# Editing a minibinder against cyclic pyranopterin monophosphate synthase

The target is cyclic pyranopterin monophosphate synthase from an Acidobacteriota bacterium: MSLTHLDEKGKVKMVDVSEKQTTTRTAVSRGSIAFSKQVAESLRKQPNTSKGNIFECARVAGIMAAKRTSELIPMCHPLVISSVKLEFDWLGDSVWAECSVKCEGKTGVEMEALHGTSVALLTLYDMTKALGKESVISDLHLVSKTGGKSGIWHKEKEKSTT

The starting minibinder has 68 residues: GKIDEFIALIEDSDLDEDVKEVLKDLAEKAKNTDDPEERYSLLKTAVYLFQHYNGTYDPGLFDYLYNQ

Predicted starting complex, target first:
């Protein structure tokens, strides 16, 4: 596998997207935040703070982050994003966050999805840190993407031995 | 009513369209719930996020919307 970010003189170059076709592109990313059992029980019962519901605040923060990704990640192109959706669900004493991004464009939106998930999780951390500093953000990863040259991609599922 | 005024304010703002949809949904749910604790939480969230991202501050907005 060769380095594709170098020209014939070995200098860094930006990827040229002028010849790529505009298509509908999607990406889905996930990550989790783990709490202690005591904190998780408290949050399931009362997910509100003086500033609002932690999940709705994280949802809006994730939407904004996904749409501002090109401002922060230098190799990401500015995109007109059609939609951003965040979902949250409990899994044991952890919350998973899932960010789904859709655009019409020439580049994929996997970084937008990853960034939206990341900031949503950081917002959950921030809004719950008064309950304890032991929470752990983990498992940030791409789940799927569509609309690129290679078609549909999904993270490989573990065989159903579990 | 007052919550309908807030929904119009959200719609007329320069906020991101996906954010507007989240905030309008919160406000609509607050309008339609019979549970005072749920209404409080929904309006508190919507007002806080609206003011934060819109870059405005009206210290009486929440009380105006919550108290009829």
């Amino acid at each position: 596998m060769s380095l594709t970010h170098l020209d014939e003189k070995g200098k860094v170059k930006m990827v040229d997207v002028s010849e790529k076709q505009t298509t509908t592109r999607t990406a889905v990313s996930r990550g989790s935040i783990a709490f202690s059992k005591q904190v998780a029980e408290s949050l399931r019962k009362q997910p509100n703070t003086s500033k609002g519901n932690i999940f709705e605040c994280a949802r809006v923060a994730g939407i904004m982050a996904a749409k501002r990704t090109s401002e922060l990640i230098p190799m990401c192109h500015p995109l007109v994003i059609s939609s951003v959706k965040l979902e949250f669900d409990w899994l044991g004493d952890s919350v998973w966050a899932e960010c789904s991004v859709k655009c019409e464009g020439k580049t994929g939106v996997e970084m937008e999805a990853l960034h939206g998930t990341s900031v949503a999780l950081l917002t959950l951390y921030d809004m719950t840190k008064a309950l304890g500093k032991e929470s752990v953000i983990s498992d940030l990863h791409l789940v799927s993407k569509t609309g690129g040259k290679s078609g549909i991609w999904h993270k490989e599922k573990e065989k159903s031995t579990t | 009513g007052k919550i309908d005024e807030f929904i119009a304010l959200i719609e007329d703002s320069d906020l991101d369209e996906d954010v507007k949809e989240v905030l309008k949904d919160l406000a609509e749910k607050a309008k339609n719930t019979d549970d005072p604790e749920e209404r409080y939480s929904l309006l508190k969230t919507a007002v806080y996020l609206f003011q934060h991202y819109n870059g405005t501050y009206d210290p009486g907005l929440f009380d105006y919307l919550y108290n009829q």

The site centres on a helical stretch of the target, where C57, V60, A61, I63 and M64 form a nonpolar patch bordered by the charged E56, R59, K67 and R68. Nearby lie a target loop carrying N48 and S50 to N53, and a strand carrying S82 to V84. The binder faces this surface mainly with its second and third helices.

All structures and outcomes here come from computational prediction, and no binding has been measured. Each mutant is compared with the parent, meaning the best design so far, and its edits carry forward only if it becomes the new parent.

## Y48→A

Q: The binder's Y48, in helix 3, rests against the target's K51. After Y48→A, how well does this binder bind?

A: Probably about as well as before, so the parent stays. Alanine only grazes K51, and binder V19 loses touch with target I63. The aromatic ring appears dispensable.

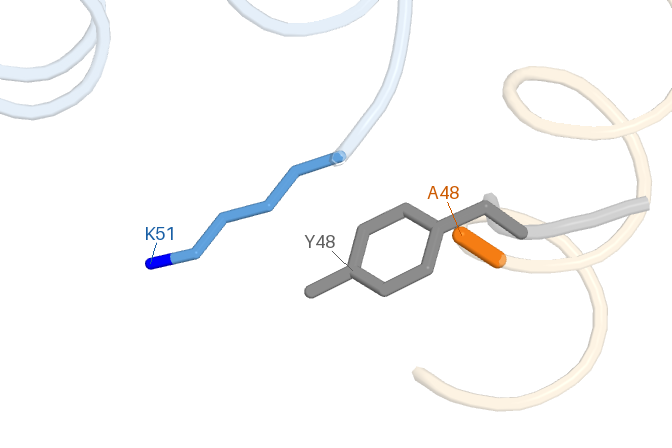
Y48→A beside target K51, with the old side chain gray, the new one orange and the target's residues blue. Dashes in these pictures mark polar contacts in a single prediction; a bond that most other predictions lack is treated as absent in the text.

## L26→M

Q: In helix 2, the binder's L26 lies against the target's E56. Does L26→M disrupt association with the target?

A: No, predicted association is essentially unaffected, and leucine stays. Methionine also meets E56, although binder Y48 leaves target K51. One nonpolar side chain can apparently stand in for the other.

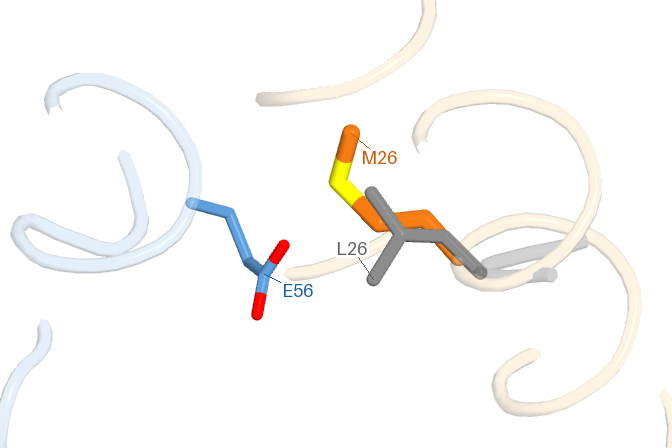
L26→M next to target E56.

## Y53→F

Q: The binder's Y53, in helix 3, covers the target's V60 and M64. Is the Y53→F mutant an improvement over the parent for binding?

A: No, it is a predicted step backward. Phenylalanine keeps both contacts, while binder Y48 loses target K51. The tyrosine hydroxyl seems to matter, but the contacts do not show why.

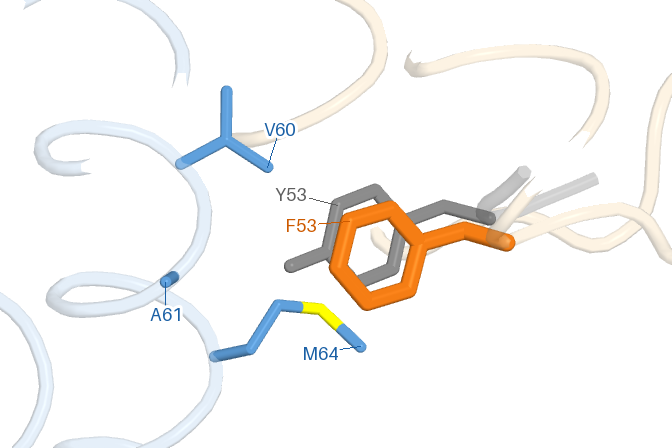
Y53→F with target V60, A61 and M64.

## V19→Y and Y48→E

Q: The binder's V19, in helix 2, sits on target V60, I63 and M64, and its Y48 leans on target K51. How do V19→Y and Y48→E alter recognition of the target?

A: Modelled recognition worsens. The binder shifts, with Y19 against target M64 and R68 and E48 still against K51. Binder D16 trades its salt bridge to target K67 for one to R68. Tyrosine may be too bulky for valine's place, though the two effects cannot be separated.

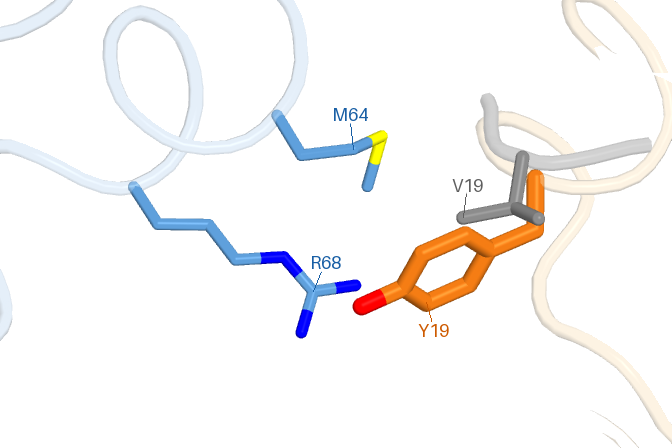
V19→Y near target M64 and R68, with the old binder laid onto the new pose.

## V19→A and Y48→F

Q: Binder V19 meets target V60, I63 and M64, while binder Y48 meets target K51. How does the mutant with V19→A and Y48→F stack up against the parent on binding?

A: Roughly level in the prediction, so neither edit is kept. A19 scarcely reaches the patch, but F48 touches target K51 and C57, and binder D16 picks up target M64. Gains may offset losses.

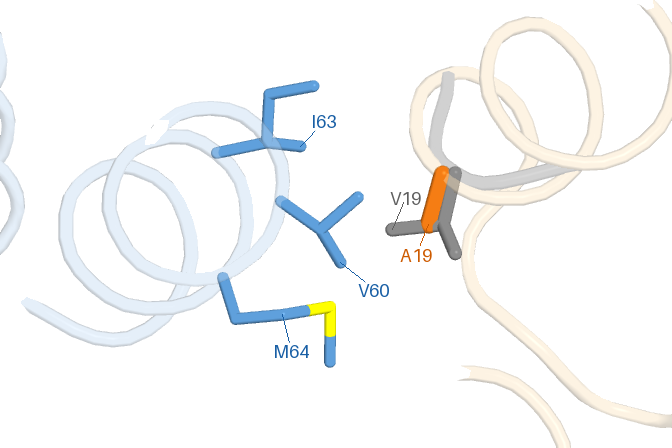
V19→A facing target V60, I63 and M64.

## Y48→N

Q: The parent's Y48 lays its ring against the target's K51. After Y48→N, how well does this binder bind?

A: Probably better than before, and this mutant becomes the parent. The asparagine hydrogen-bonds to the backbone of K51. Elsewhere, binder D16 gains target M64, and binder D18 stops packing against target K67. Since simply removing the ring makes little difference, the new hydrogen bond is the likely benefit.

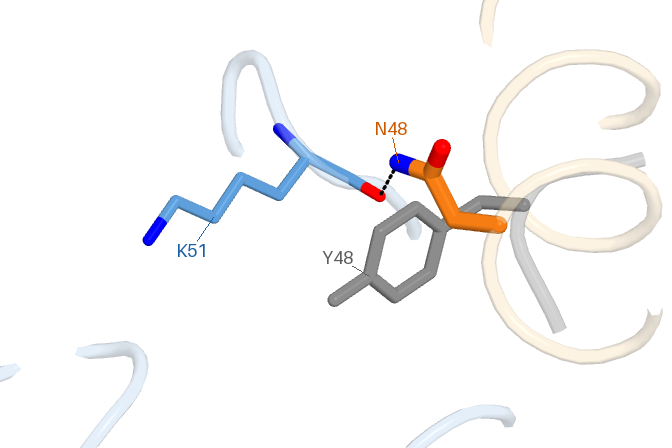
Y48→N beside target K51.

## S41→N

Q: The binder's S41, in helix 3, touches and hydrogen-bonds to the target's own N48. Does S41→N disrupt association with the target?

A: No, association is predicted to be promoted, and N41 joins the parent. It still rests against target N48, but the hydrogen bond is gone, so the contacts leave the gain unexplained.

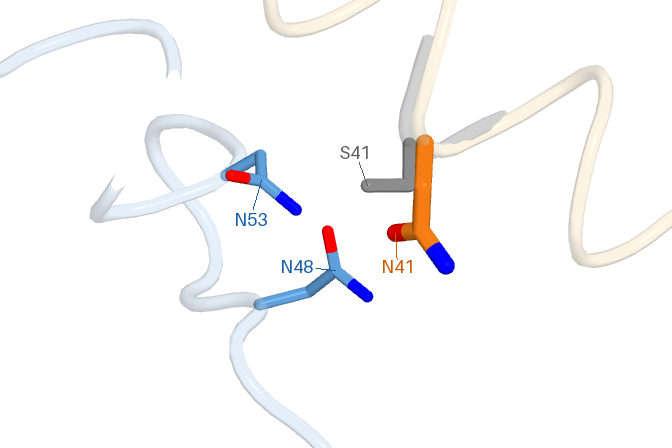
S41→N with target N48 and N53.

## G1→S

Q: G1, in the binder's opening loop, has no lasting contact with the target. Is the G1→S mutant an improvement over the parent for binding?

A: No, it is computed to be on par, and glycine stays. Serine finds no regular partner on the target either, which probably explains the lack of effect.

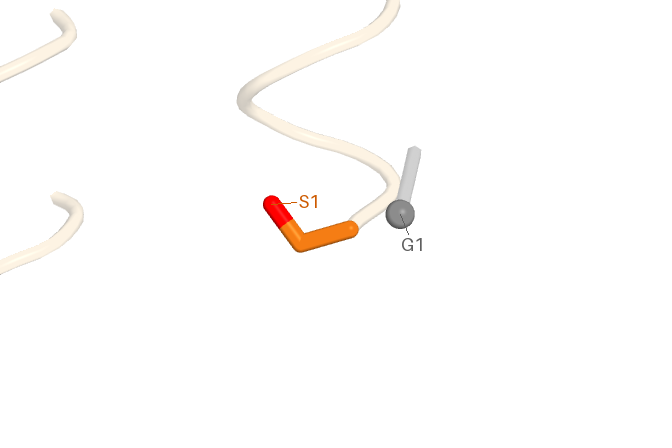
G1→S, with no target residue near enough to draw.

## L26→K

Q: The binder's L26 lies along the target's acidic E56. How does L26→K alter the way the binder recognises the target?

A: Predicted recognition worsens, even though lysine keeps the contact and adds a salt bridge to E56. With leucine and methionine both acceptable, this position seems to prefer a nonpolar group. An ion pair may not repay the cost of drawing its charges out of water.

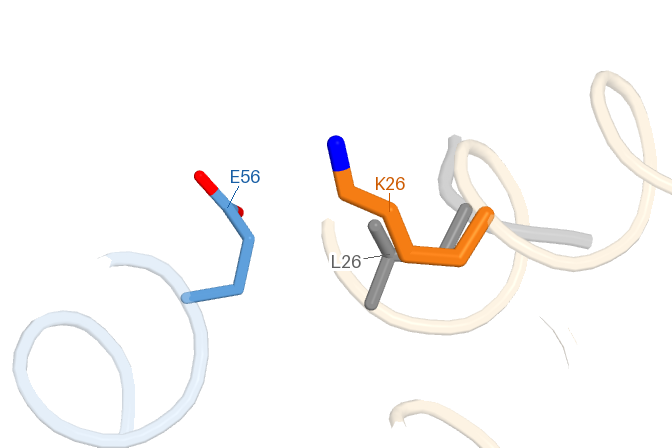
L26→K next to target E56.

## V22→L and L49→Y

Q: Binder V22, in helix 2, touches target R59 and V60, and binder L49, in helix 3, touches target C57 and V60. How does the mutant with V22→L and L49→Y stack up against the parent on binding?

A: Far behind it, by prediction. The binder cannot be placed reliably, so its new contacts are unknown. Both edits add bulk around V60, which suggests crowding, but either could be responsible.

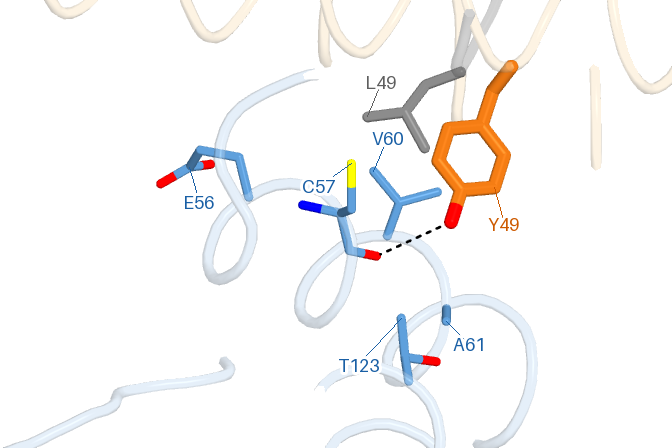
L49→Y among target E56, C57, V60, A61 and T123.

## L49→A

Q: The binder's L49 spans the target's C57 and V60. After L49→A, how well does this binder bind?

A: It is predicted to bind far less well than before. Alanine keeps V60 but loses C57, and a new contact between binder K44 and target K51 does not compensate. Leucine probably fills a nonpolar space that a methyl group leaves mostly empty.

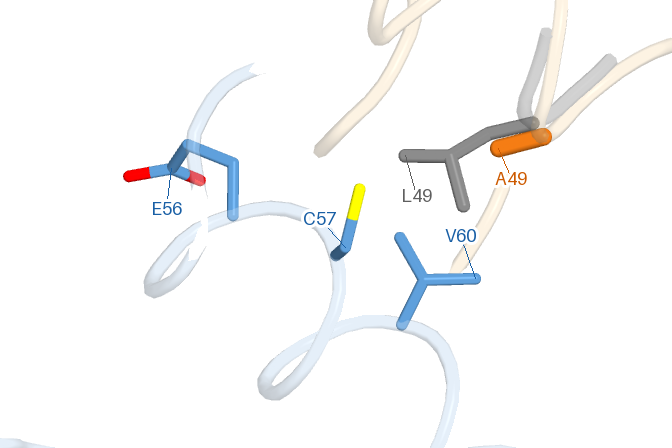
L49→A with target E56, C57 and V60.

## V19→N

Q: In the current parent, V19 sits against the target's V60 and M64. Does V19→N disrupt association with the target?

A: Yes, modelled association is severely disrupted. Asparagine holds only M64, and binder D18 loses its hydrogen bond to the backbone of target V84. The likely trouble is a polar amide pressed onto a surface that offers it no good hydrogen-bond partner.

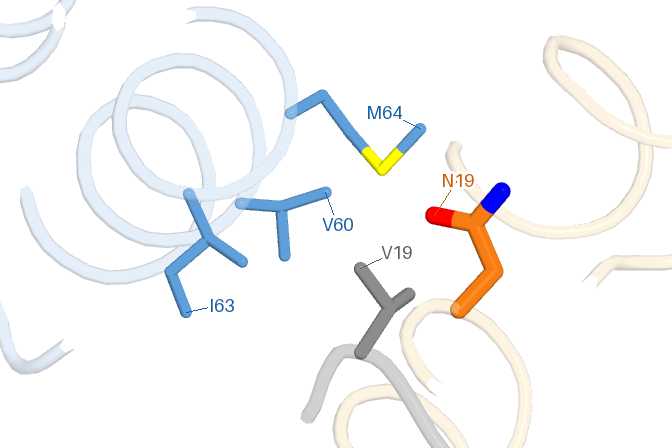
V19→N facing target V60, I63 and M64.

## D18→V

Q: Binder D18, in helix 2, touches target I63 and K67, forms a salt bridge with K67 and hydrogen-bonds to the target backbone at V84. Is the D18→V mutant an improvement over the parent for binding?

A: No, the prediction makes it a step backward. Valine retains just the I63 contact. It can supply neither the charge nor the hydrogen bond, which probably accounts for the loss.

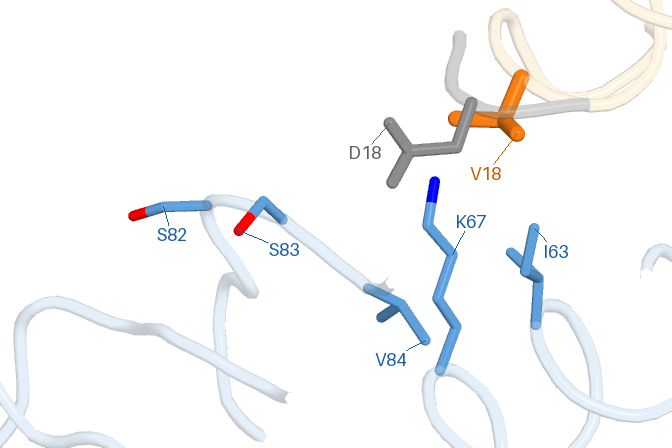
D18→V among target I63, K67, S82, S83 and V84.

## V19→I

Q: The binder's V19 rests on the target's V60 and M64. How does V19→I, which adds one carbon, alter recognition of the target?

A: Recognition is expected to worsen. Isoleucine reaches target I63 as well, but binder D18 loses both I63 and its hydrogen bond to target V84, and binder D16 no longer packs against target K67. Even a little extra bulk seems to push these neighbours out of place.

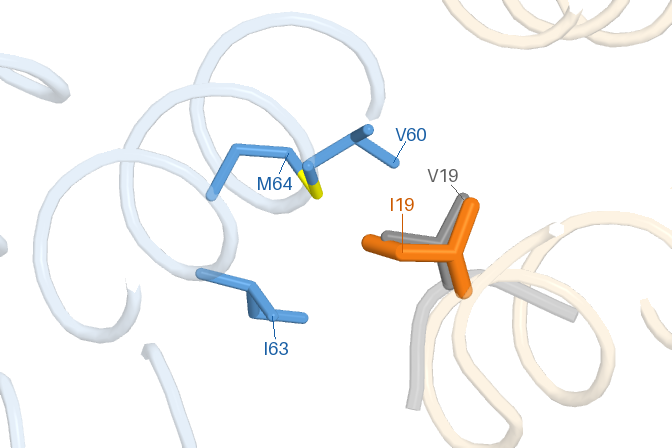
V19→I facing target V60, I63 and M64.

## V19→M and T45→Q

Q: Binder V19 touches target V60 and M64, while binder T45, in helix 3, hydrogen-bonds to the backbone of target N53. How does the mutant with V19→M and T45→Q stack up against the parent on binding?

A: It is computed to fall far behind, with no trustworthy bound arrangement. Longer side chains may not fit where the two proteins approach closely, though neither edit can be singled out.

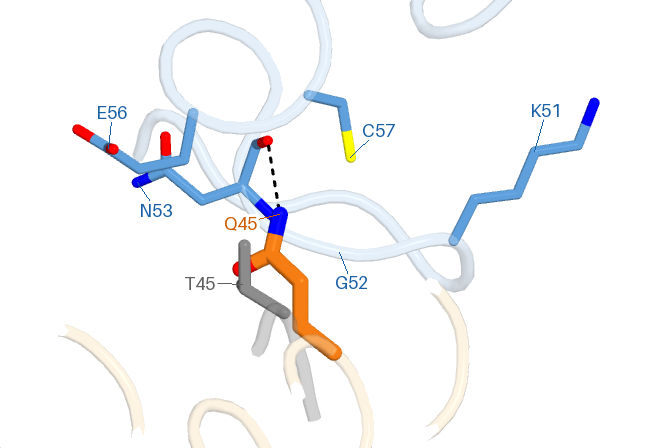
T45→Q near target K51, G52, N53, E56 and C57.

## T45→N and L49→Y

Q: The binder's T45 bonds to the target backbone at N53, and its L49 lies on target C57 and V60. After T45→N and L49→Y, how well does this binder bind?

A: Far less well than before, the prediction suggests, and its placement is too uncertain to read contacts from. Both mutants carrying L49→Y fare badly, which hints that the ring is too large, but that edit never appears alone.

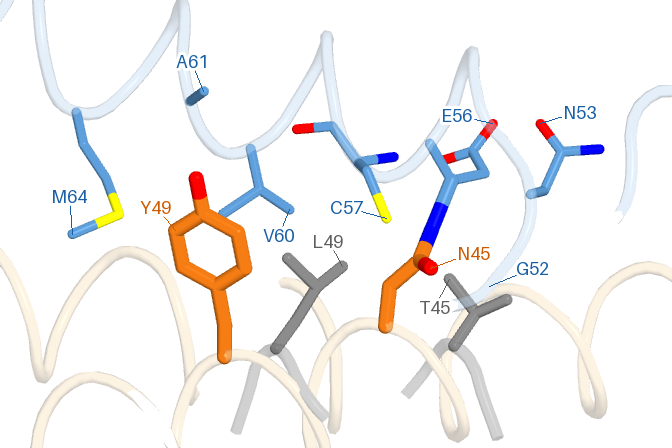
T45→N and L49→Y with target G52, N53, E56, C57, V60, A61 and M64.

## K44→I and H52→K

Q: In the binder's helix 3, K44 only brushes target S50, K51 and G52, and H52 makes no consistent target contact. Do K44→I and H52→K disrupt association with the target?

A: No, predicted association is promoted, and both edits pass into the parent. I44 skims the same loop, and binder K52 has no regular partner on the target. The contacts neither explain the gain nor show which edit supplies it.

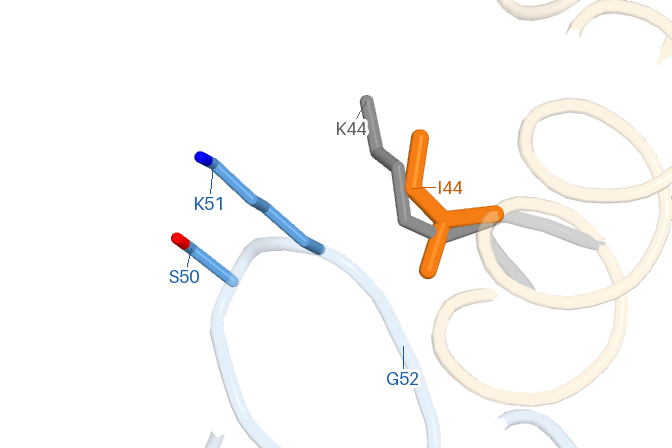
K44→I beside target S50, K51 and G52.

## I44→T

Q: The parent's I44 lies just within reach of the target's S50, K51 and G52. Is the I44→T mutant an improvement over the parent for binding?

A: No, it is modelled as on par, so isoleucine stays. Threonine settles against K51 with no evident benefit, suggesting that this position need not be strictly nonpolar.

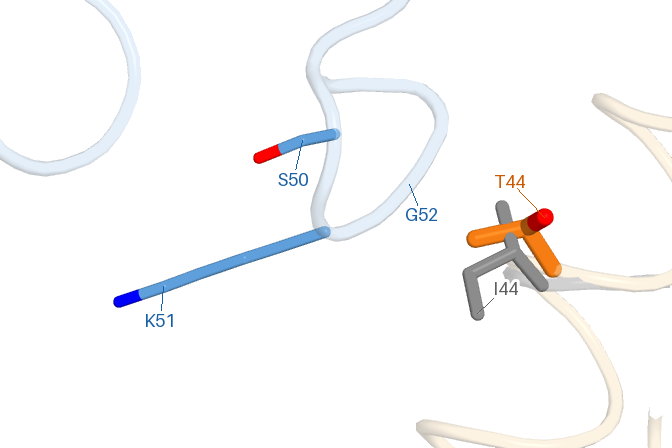
I44→T beside target S50, K51 and G52.

## The resulting design

The best design overall carries S41→N, K44→I, Y48→N and H52→K. It is predicted to bind far better than the starting design, and its interface is modelled with confidence.

Its sequence is: GKIDEFIALIEDSDLDEDVKEVLKDLAEKAKNTDDPEERYNLLITAVNLFQKYNGTYDPGLFDYLYNQ

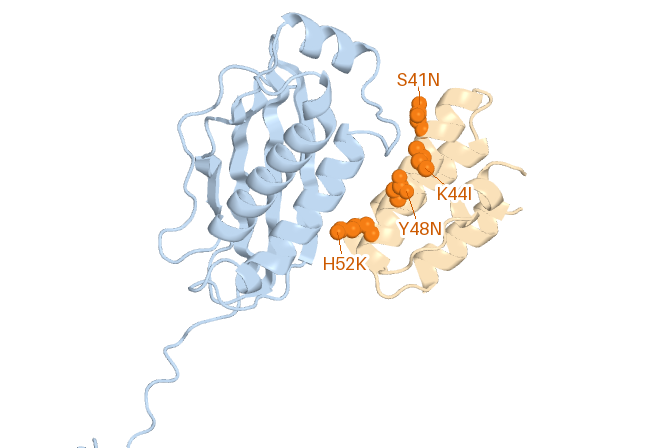
The whole final complex, with the target pale blue, the binder pale orange and the side chains that differ from the start as orange spheres.

## What this target wants from a binder

The predictions favor a closely fitted nonpolar centre, with binder V19, V22, L49 and Y53 gathered around the target's V60. Position 19 does best small and nonpolar: valine beats isoleucine and asparagine, and alanine is tolerated alongside Y48→F. Leucine is favored at 49, tyrosine over phenylalanine at 53, and leucine or methionine at 26.

Around that centre, they favor short polar side chains. Binder D16 and D18 pair with target K67, while binder D18, T45 and N48 hydrogen-bond to the target backbone at V84, N53 and K51, respectively. Single edits support D18 and N48, whereas T45, like V22, is changed only in pairs and D16 is untested. Binder N41 and the combination of I44 with K52 are also favored, for unclear reasons.

The predictions argue against shrinking the binder's L49, putting a polar or larger residue at 19, removing the carboxylate at 18 or placing lysine at 26. Added bulk at 22, 45 and 49 also looks best avoided, though that evidence comes only from paired edits.